User: The target is the protein with UniProt accession Q6MZZ7, and the binder is a nanobody.

Target sequence: TFKDETFPAADSSIGQKLLQEKRLSNVIWKRPQDLPGGPPHFILDDISRFDIQQGGAADCWFLAALGSLTQNPQYRQKILMVQSFSHQYAGIFRFRFWQCGQWVEVVIDDRLPVQGDKCLFVRPRHQNQEFWPCLLEKAYAKLLGSYSDLHYGFLEDALVDLTGGVITNIHLHSSPVDLVKAVKTATKAGSLITCATPSGPTDTAQAMENGLVSLHAYTVTGAEQIQYRRGWEEIISLWNPWGWGEAEWRGRWSDGSQEWEETCDPRKSQLHKKREDGEFWMSCQDFQQKFIAMFICSEI

Starting design: QVQLVESGGGLVQPGGSLRLSCAASGFTSFPFRQYTLGWFRQAPGQGLEAVAAISHSGGRTYYADSVKGRFTISRDNSKNTLYLQMNSLRAEDTAVYYCAAHDGYATYYTDMYDYWGQGTLVTVSS

Predicted starting complex, target first:
Amino acid sequence: TFKDETFPAADSSIGQKLLQEKRLSNVIWKRPQDLPGGPPHFILDDISRFDIQQGGAADCWFLAALGSLTQNPQYRQKILMVQSFSHQYAGIFRFRFWQCGQWVEVVIDDRLPVQGDKCLFVRPRHQNQEFWPCLLEKAYAKLLGSYSDLHYGFLEDALVDLTGGVITNIHLHSSPVDLVKAVKTATKAGSLITCATPSGPTDTAQAMENGLVSLHAYTVTGAEQIQYRRGWEEIISLWNPWGWGEAEWRGRWSDGSQEWEETCDPRKSQLHKKREDGEFWMSCQDFQQKFIAMFICSEI
Amino acid sequence: QVQLVESGGGLVQPGGSLRLSCAASGFTSFPFRQYTLGWFRQAPGQGLEAVAAISHSGGRTYYADSVKGRFTISRDNSKNTLYLQMNSLRAEDTAVYYCAAHDGYATYYTDMYDYWGQGTLVTVSS
């Protein structure tokens, strides 16, 4: 099986920042076949943002962009290609990123850093042994230099690196914006949409009492006008790349809130899905108050 | 109220070096170490251009293509100070340089920055 000498299964590929910050010692690298949980898959079912779970790197900026990308088949095909752990498997995987005006292929071996029997960084969802997100994160770490170089990157860079597109940025506290129109238009065009919260009480991402995470990036997954009482309200859906219901919004329009019980909108069951998967709705008013930035990345 | 004060500008010959500093104070909501910081410049008759940006932890940096390899952004969170080391200066680097801060996740777009210094003039001339 292939062994990548340019991004080896060694501490240099993790980088000193994360080794020291996480107090990592004796990190072991394993191929997915050597992990518990049965035969590995590159893609087990259809590609979904819910296949992604952020691990030990502070790379929500990348994973939020990736979450949005999973809804665009054109970019998915460019990035992921057709690969497997069975047919013609040699321990080698390939991904494409946009760099300096062109698509660049990044080749990796499939040795992943683990602690115990768990992936140290992005993890397979629900032990389904689906590894495309882990391997894609490794490829991006190789592109940037190490897993440590994924730590708190720039939102714009991930969006451009995945698409080659052009970014429209919106400062949510200082720009007038019709959020429902903007999100619907961008979604229809196949654009990637991410957003970010301002700083919180510490210099790291941290769950707050309202369920949002400070200093954190989210995927924008939809926006709607919804019937509520004698009028309409605007709501926006977001996905937290942490992946499981570790922090979901607890205010208006959150899962199980009074607003969902009181609405008579016929799309209620389609829009409101009570799952602890990191996806939630909130009012656009709350969104504009609690978030500071939204980015839309579009093809020219 | 947040205040950013630049210093270190001046006249320098092409090929020379300067180090700009930005002293920050007046943070009421969150301390300096939680802000993304950047250097921006404006040449006479030109629009504002992002030069470099640095994440709150200092672990990630952005540089404009025109300055990559010549300029280095850094921060000292214990001193509430942002720096820009400018080497191999060229005439086209002549501009007023501004320090700016953004409350939130890292970005290098000017529209996202809320707090700005008064600027310091850098002139590169033989």

How does this design sit on the target?

Expert: Nothing here is measured in a lab; the structures and the effects of swaps are all computed predictions. Numbering runs sequentially along each chain, without an antibody scheme.

All three binding loops take part. In CDR1, F30 and Q34 lie along the target's S199–D203 loop. CDR2 gathers around target Y152 and F154. In CDR3, Y105 nestles among target residues including W61, L155 and H216, T107 and Y108 hydrogen-bond to the target's helical E156 and D157, and M112 rests on the target strand bearing N169 and H171.

User: What does R60→S in CDR2 do?

Expert: Predicted binding is reduced. R60 lies against target W61, G153 and F154, hydrogen-bonds to the backbone of D149 and forms a salt bridge with D157. With serine, the binder has no reliable placement, probably because such a short, neutral side chain cannot replace arginine's reach and charge.

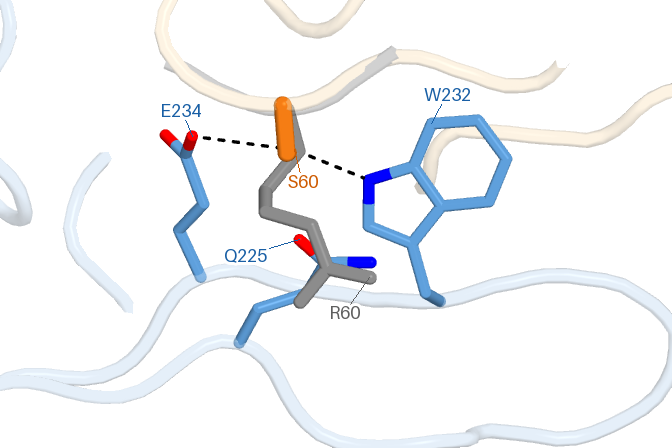
R60→S with the old binder laid onto the new pose, showing the old side chain in gray, the new one in orange, and target Q225, W232 and E234 in blue. Only one of the repeated predictions is pictured each time, with dashes for its possible hydrogen bonds; some don't hold up in repeat predictions, and the text doesn't count them.

User: And S55→V, in the same loop?

Expert: The predicted effect is negative, so the starting design stays. S55 only grazes target Y152 and F154, yet valine leaves the binding arrangement uncertain. Its branched side chain may need more room than this spot offers.

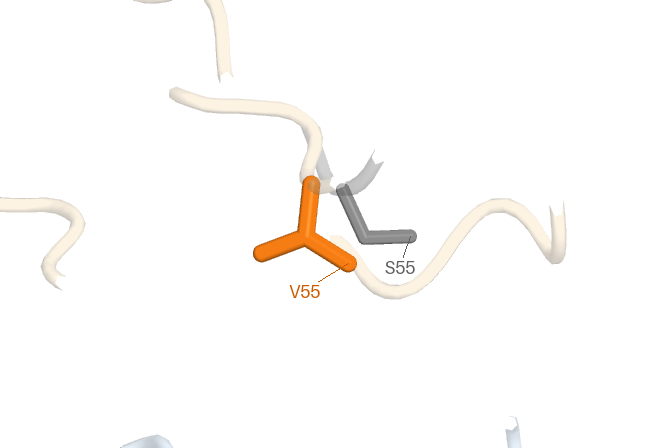
S55→V with the old binder laid onto the new pose and no target residue near enough to draw.

User: What about S55→A?

Expert: Predicted binding is greatly improved, making this the best design so far. Alanine settles against target F154, which serine hardly reaches. Nearby, binder S57 gains contact with target Y152 and hydrogen bonds to H151 and D203, while binder H56 lets go of target D203. Taken with the valine result, this suggests that the aromatic patch suits a neighbor both nonpolar and very small.

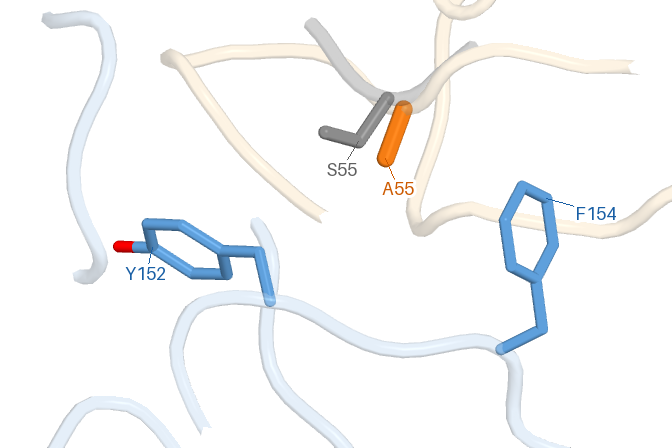
S55→A beside target Y152 and F154.

User: With A55 carried forward, how does Q34→V/T107→Y fare?

Expert: The pair is computed to be strongly unfavorable. In CDR1, Q34 hydrogen-bonds to the target backbone at G200 and T202; in CDR3, T107 bonds to target E156. After the swaps, no dependable pose emerges. Losing those polar contacts is a plausible cause, but neither swap can be blamed individually.

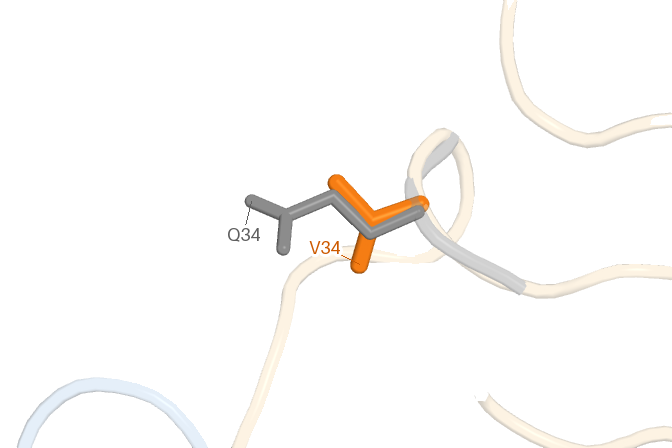
Q34→V with the old binder laid onto the new pose and no target residue near enough to draw.

User: What happens with D103→R in CDR3?

Expert: Predicted binding is sharply reduced. In the best design so far, D103 just brushes target P198, S199 and I292. Arginine adds a hydrogen bond to the backbone of target S199, but binder F30 loses contact with that residue, and binder R33 loses its salt bridge to target D203. The bulky, positive side chain may be unsettling CDR1.

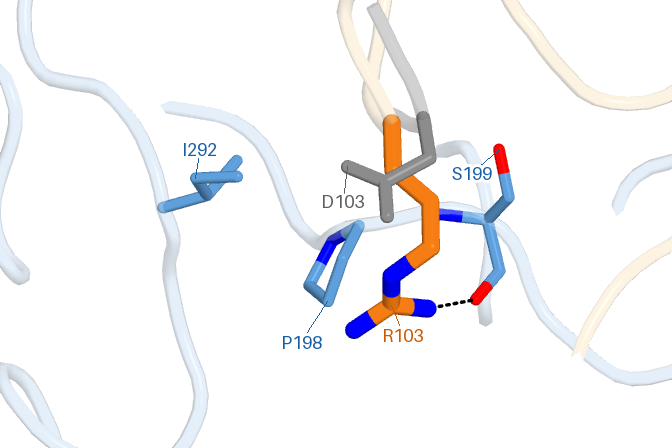
D103→R with target P198, S199 and I292.

User: And D103→A?

Expert: Predicted binding is essentially unchanged, and D103 stays. A103 and its neighbor G104 both hydrogen-bond to target S199 through their backbones, while binder Q34 loses its bond to target G200. The negative charge at 103 therefore seems dispensable.

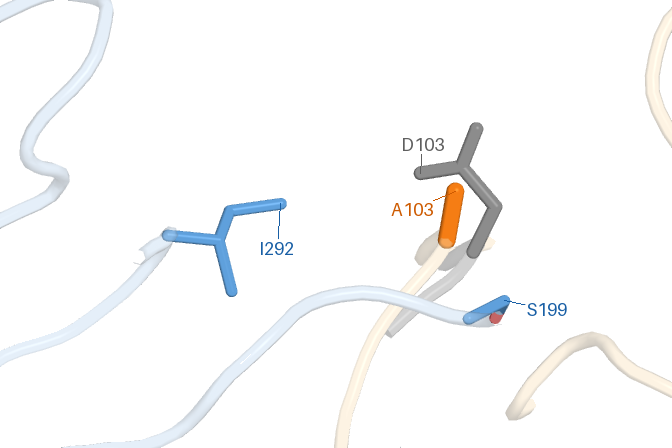
D103→A with target S199 and I292.

User: How does D103→N compare?

Expert: This swap is computed to be unfavorable. Asparagine hydrogen-bonds to target S199, but binder A55 loses target F154, and binder S57 and Y105 lose backbone hydrogen bonds to target H151 and T197, respectively. Since alanine is tolerated, lost charge alone is an unlikely cause; the shifts elsewhere may matter more.

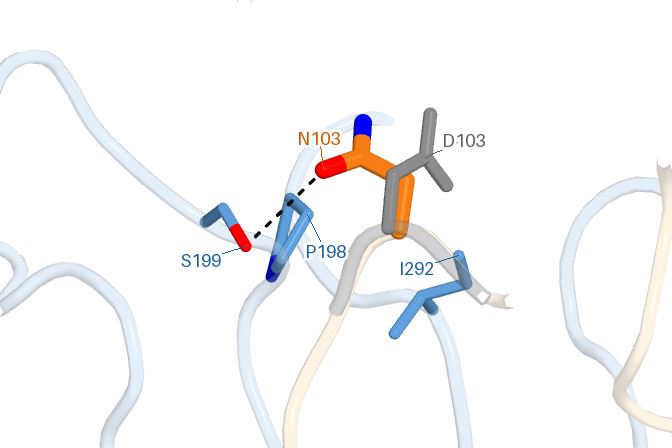
D103→N with target P198, S199 and I292.

User: What comes of a round with F30→Y/Q34→T, both in CDR1?

Expert: The predicted effect is positive, and both swaps join A55 in the best design so far. Where F30 meets only target S199, Y30 spreads across S199, G200 and P201. T34 trades glutamine's bonds to the target backbone for hydrogen bonds to S199, while staying against T202 and D203. The pair seems to fit this loop more closely, though the gain cannot be assigned to either swap alone.

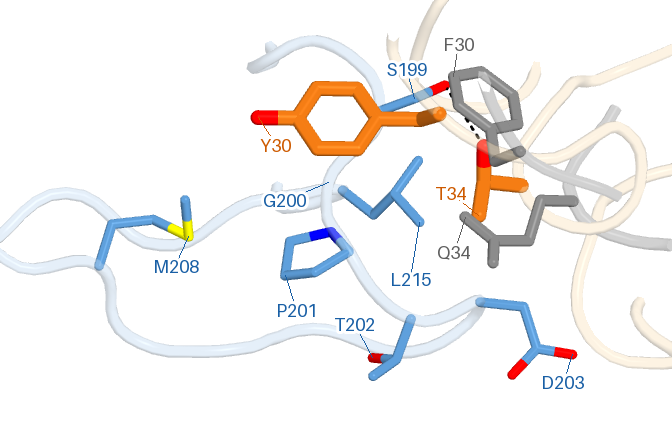
F30→Y/Q34→T with target S199 through D203, M208 and L215.

User: From there, what does T34→I do?

Expert: It has a large negative predicted effect. Isoleucine still lies against target S199, T202 and D203, but threonine's hydrogen bonds to S199 disappear, as do those from binder S57 to target H151. Both side chains branch near the backbone, so the missing hydroxyl or the added bulk is the likely trouble.

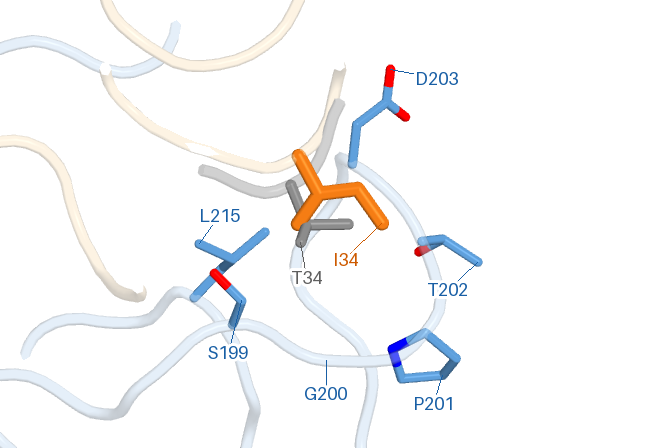
T34→I with target S199 through D203 and L215.

User: How about A106→S in CDR3?

Expert: The predicted effect is neutral, so A106 remains. Serine keeps alanine's contact with target F154 and adds a backbone-to-backbone hydrogen bond with target L155. Binder R60 gains a salt bridge to target D149, while binder S57 loses its bonds to target H151, so the changes may cancel.

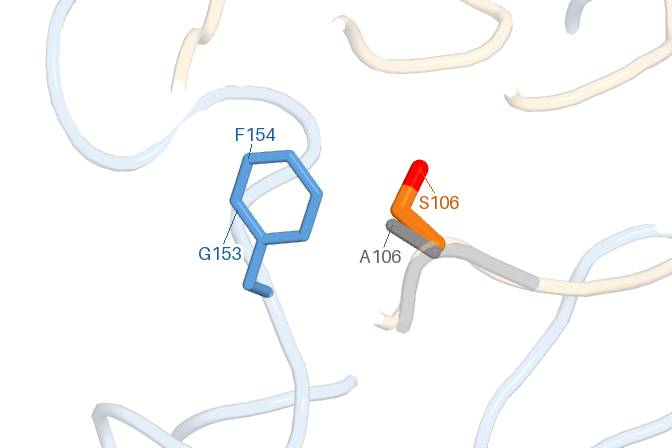
A106→S beside target G153 and F154.

User: And A106→G?

Expert: Predicted binding is about the same, and the swap is not kept. Glycine gives up the contact with target F154 and makes a backbone bond to target L155, while binder A55 regains F154. The methyl group at 106 appears not to be essential.

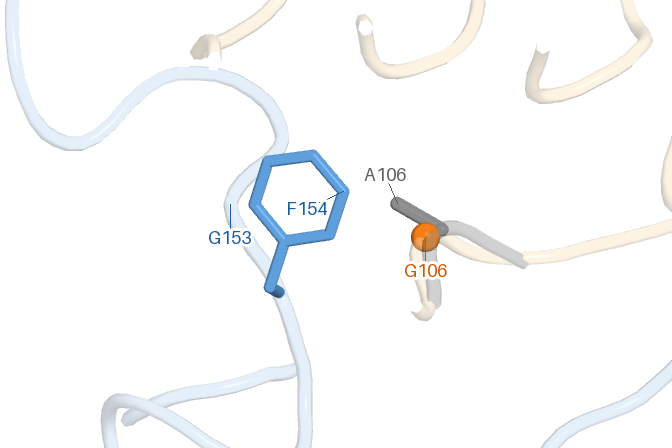
A106→G beside target G153 and F154.

User: What does M112→H do, further along CDR3?

Expert: Predicted binding is slightly improved, enough to make this the best design so far. Methionine rests against target N169, I170, H171 and A293. Histidine drops I170, keeps the others and adds a hydrogen bond to N169, so a polar ring may suit this partly polar strand surface. Binder D114 loses its bond to target H171, perhaps limiting the gain.

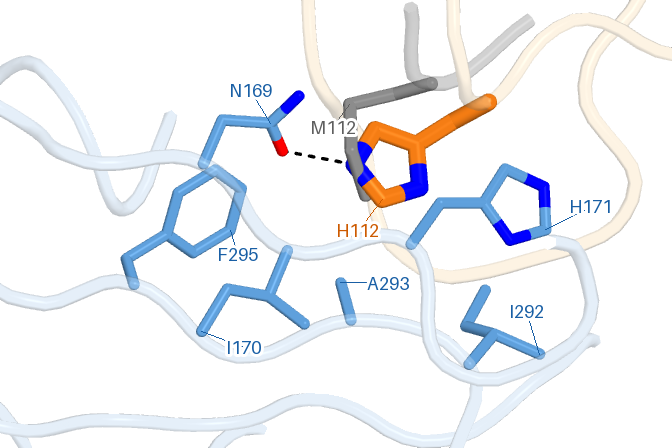
M112→H with target N169, I170, H171, I292, A293 and F295.

User: With H112 in place, what about Y108→K in CDR3?

Expert: That is computed to be unfavorable. Tyrosine lies against target F154, E156 and D157 and hydrogen-bonds to D157. Lysine keeps the E156 contacts and forms a salt bridge with D157, but loses F154. Matching the acidic helix's charge apparently does not make up for the aromatic ring's packing.

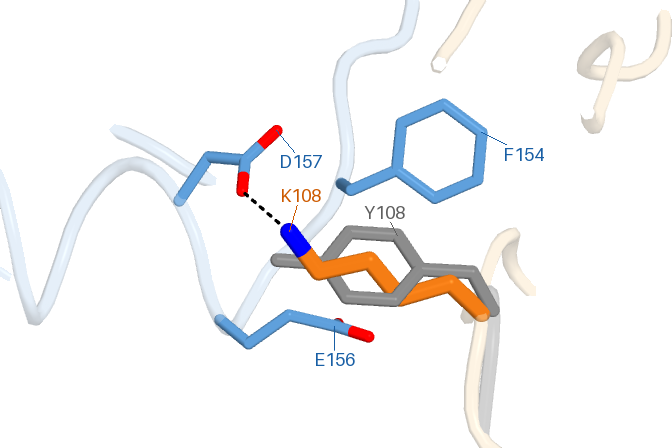
Y108→K with target F154, E156 and D157.

User: And T34→H, back in CDR1?

Expert: Predicted binding is reduced, so T34 stays. Histidine remains against target T202 and D203 and bonds to the D203 backbone, but threonine's backbone bond to target S199 is gone. Binder H56 also loses its bond to target D203, and binder S57 and R60 lose bonds to target H151. As with isoleucine, a side chain larger than threonine may sit differently on the loop and disturb CDR2.

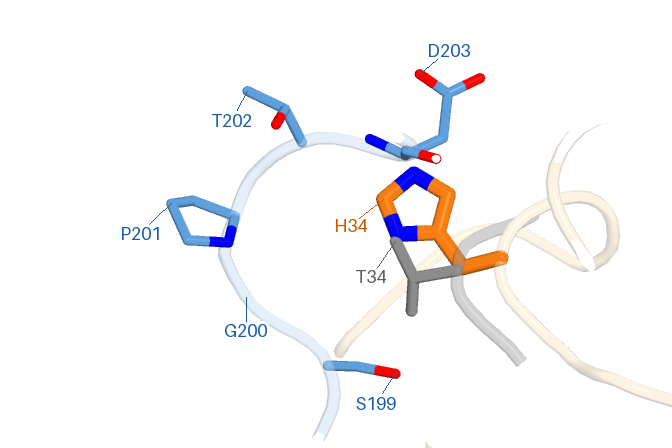
T34→H with target S199 through D203.

User: Which design comes out best overall?

Expert: The one carrying F30→Y/Q34→T/S55→A/M112→H. Its predicted binding is greatly improved over the start, and its interface is modelled with confidence.

Final design: QVQLVESGGGLVQPGGSLRLSCAASGFTSYPFRTYTLGWFRQAPGQGLEAVAAIAHSGGRTYYADSVKGRFTISRDNSKNTLYLQMNSLRAEDTAVYYCAAHDGYATYYTDHYDYWGQGTLVTVSS

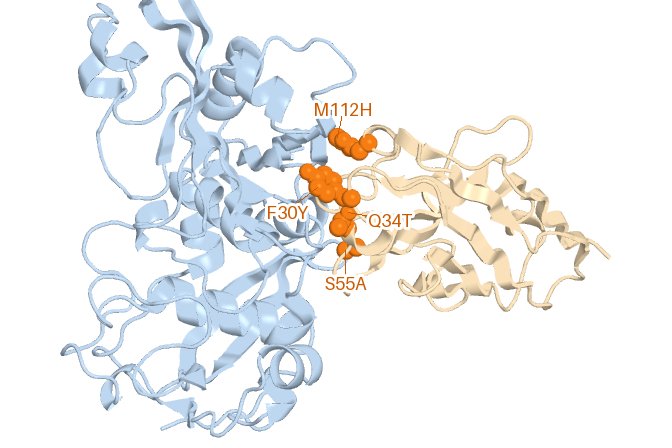
The whole final complex, with the target in pale blue, the binder in pale orange and the side chains that differ from the start as orange spheres.

User: So what does this target want from a binder?

Expert: Around target F154, the predictions favor a tiny nonpolar alanine at binder position 55, a long arginine at 60 and an aromatic tyrosine at 108. Along the target's S199–D203 loop, they favor binder Y30 together with the small, hydrogen-bonding T34. Against target N169 and H171, they slightly prefer histidine to methionine at binder position 112. Binder Y105 is extensively packed throughout its pocket, though no round tests it.

The binder has some freedom at 106, which tolerates serine or glycine, and at 103, which tolerates alanine. The predictions argue against valine at 55, serine at 60, isoleucine or histidine at 34, arginine or asparagine at 103, lysine at 108, and the pair Q34→V/T107→Y. A new hydrogen bond or salt bridge does not by itself improve predicted binding, so each needs weighing against the contacts it displaces.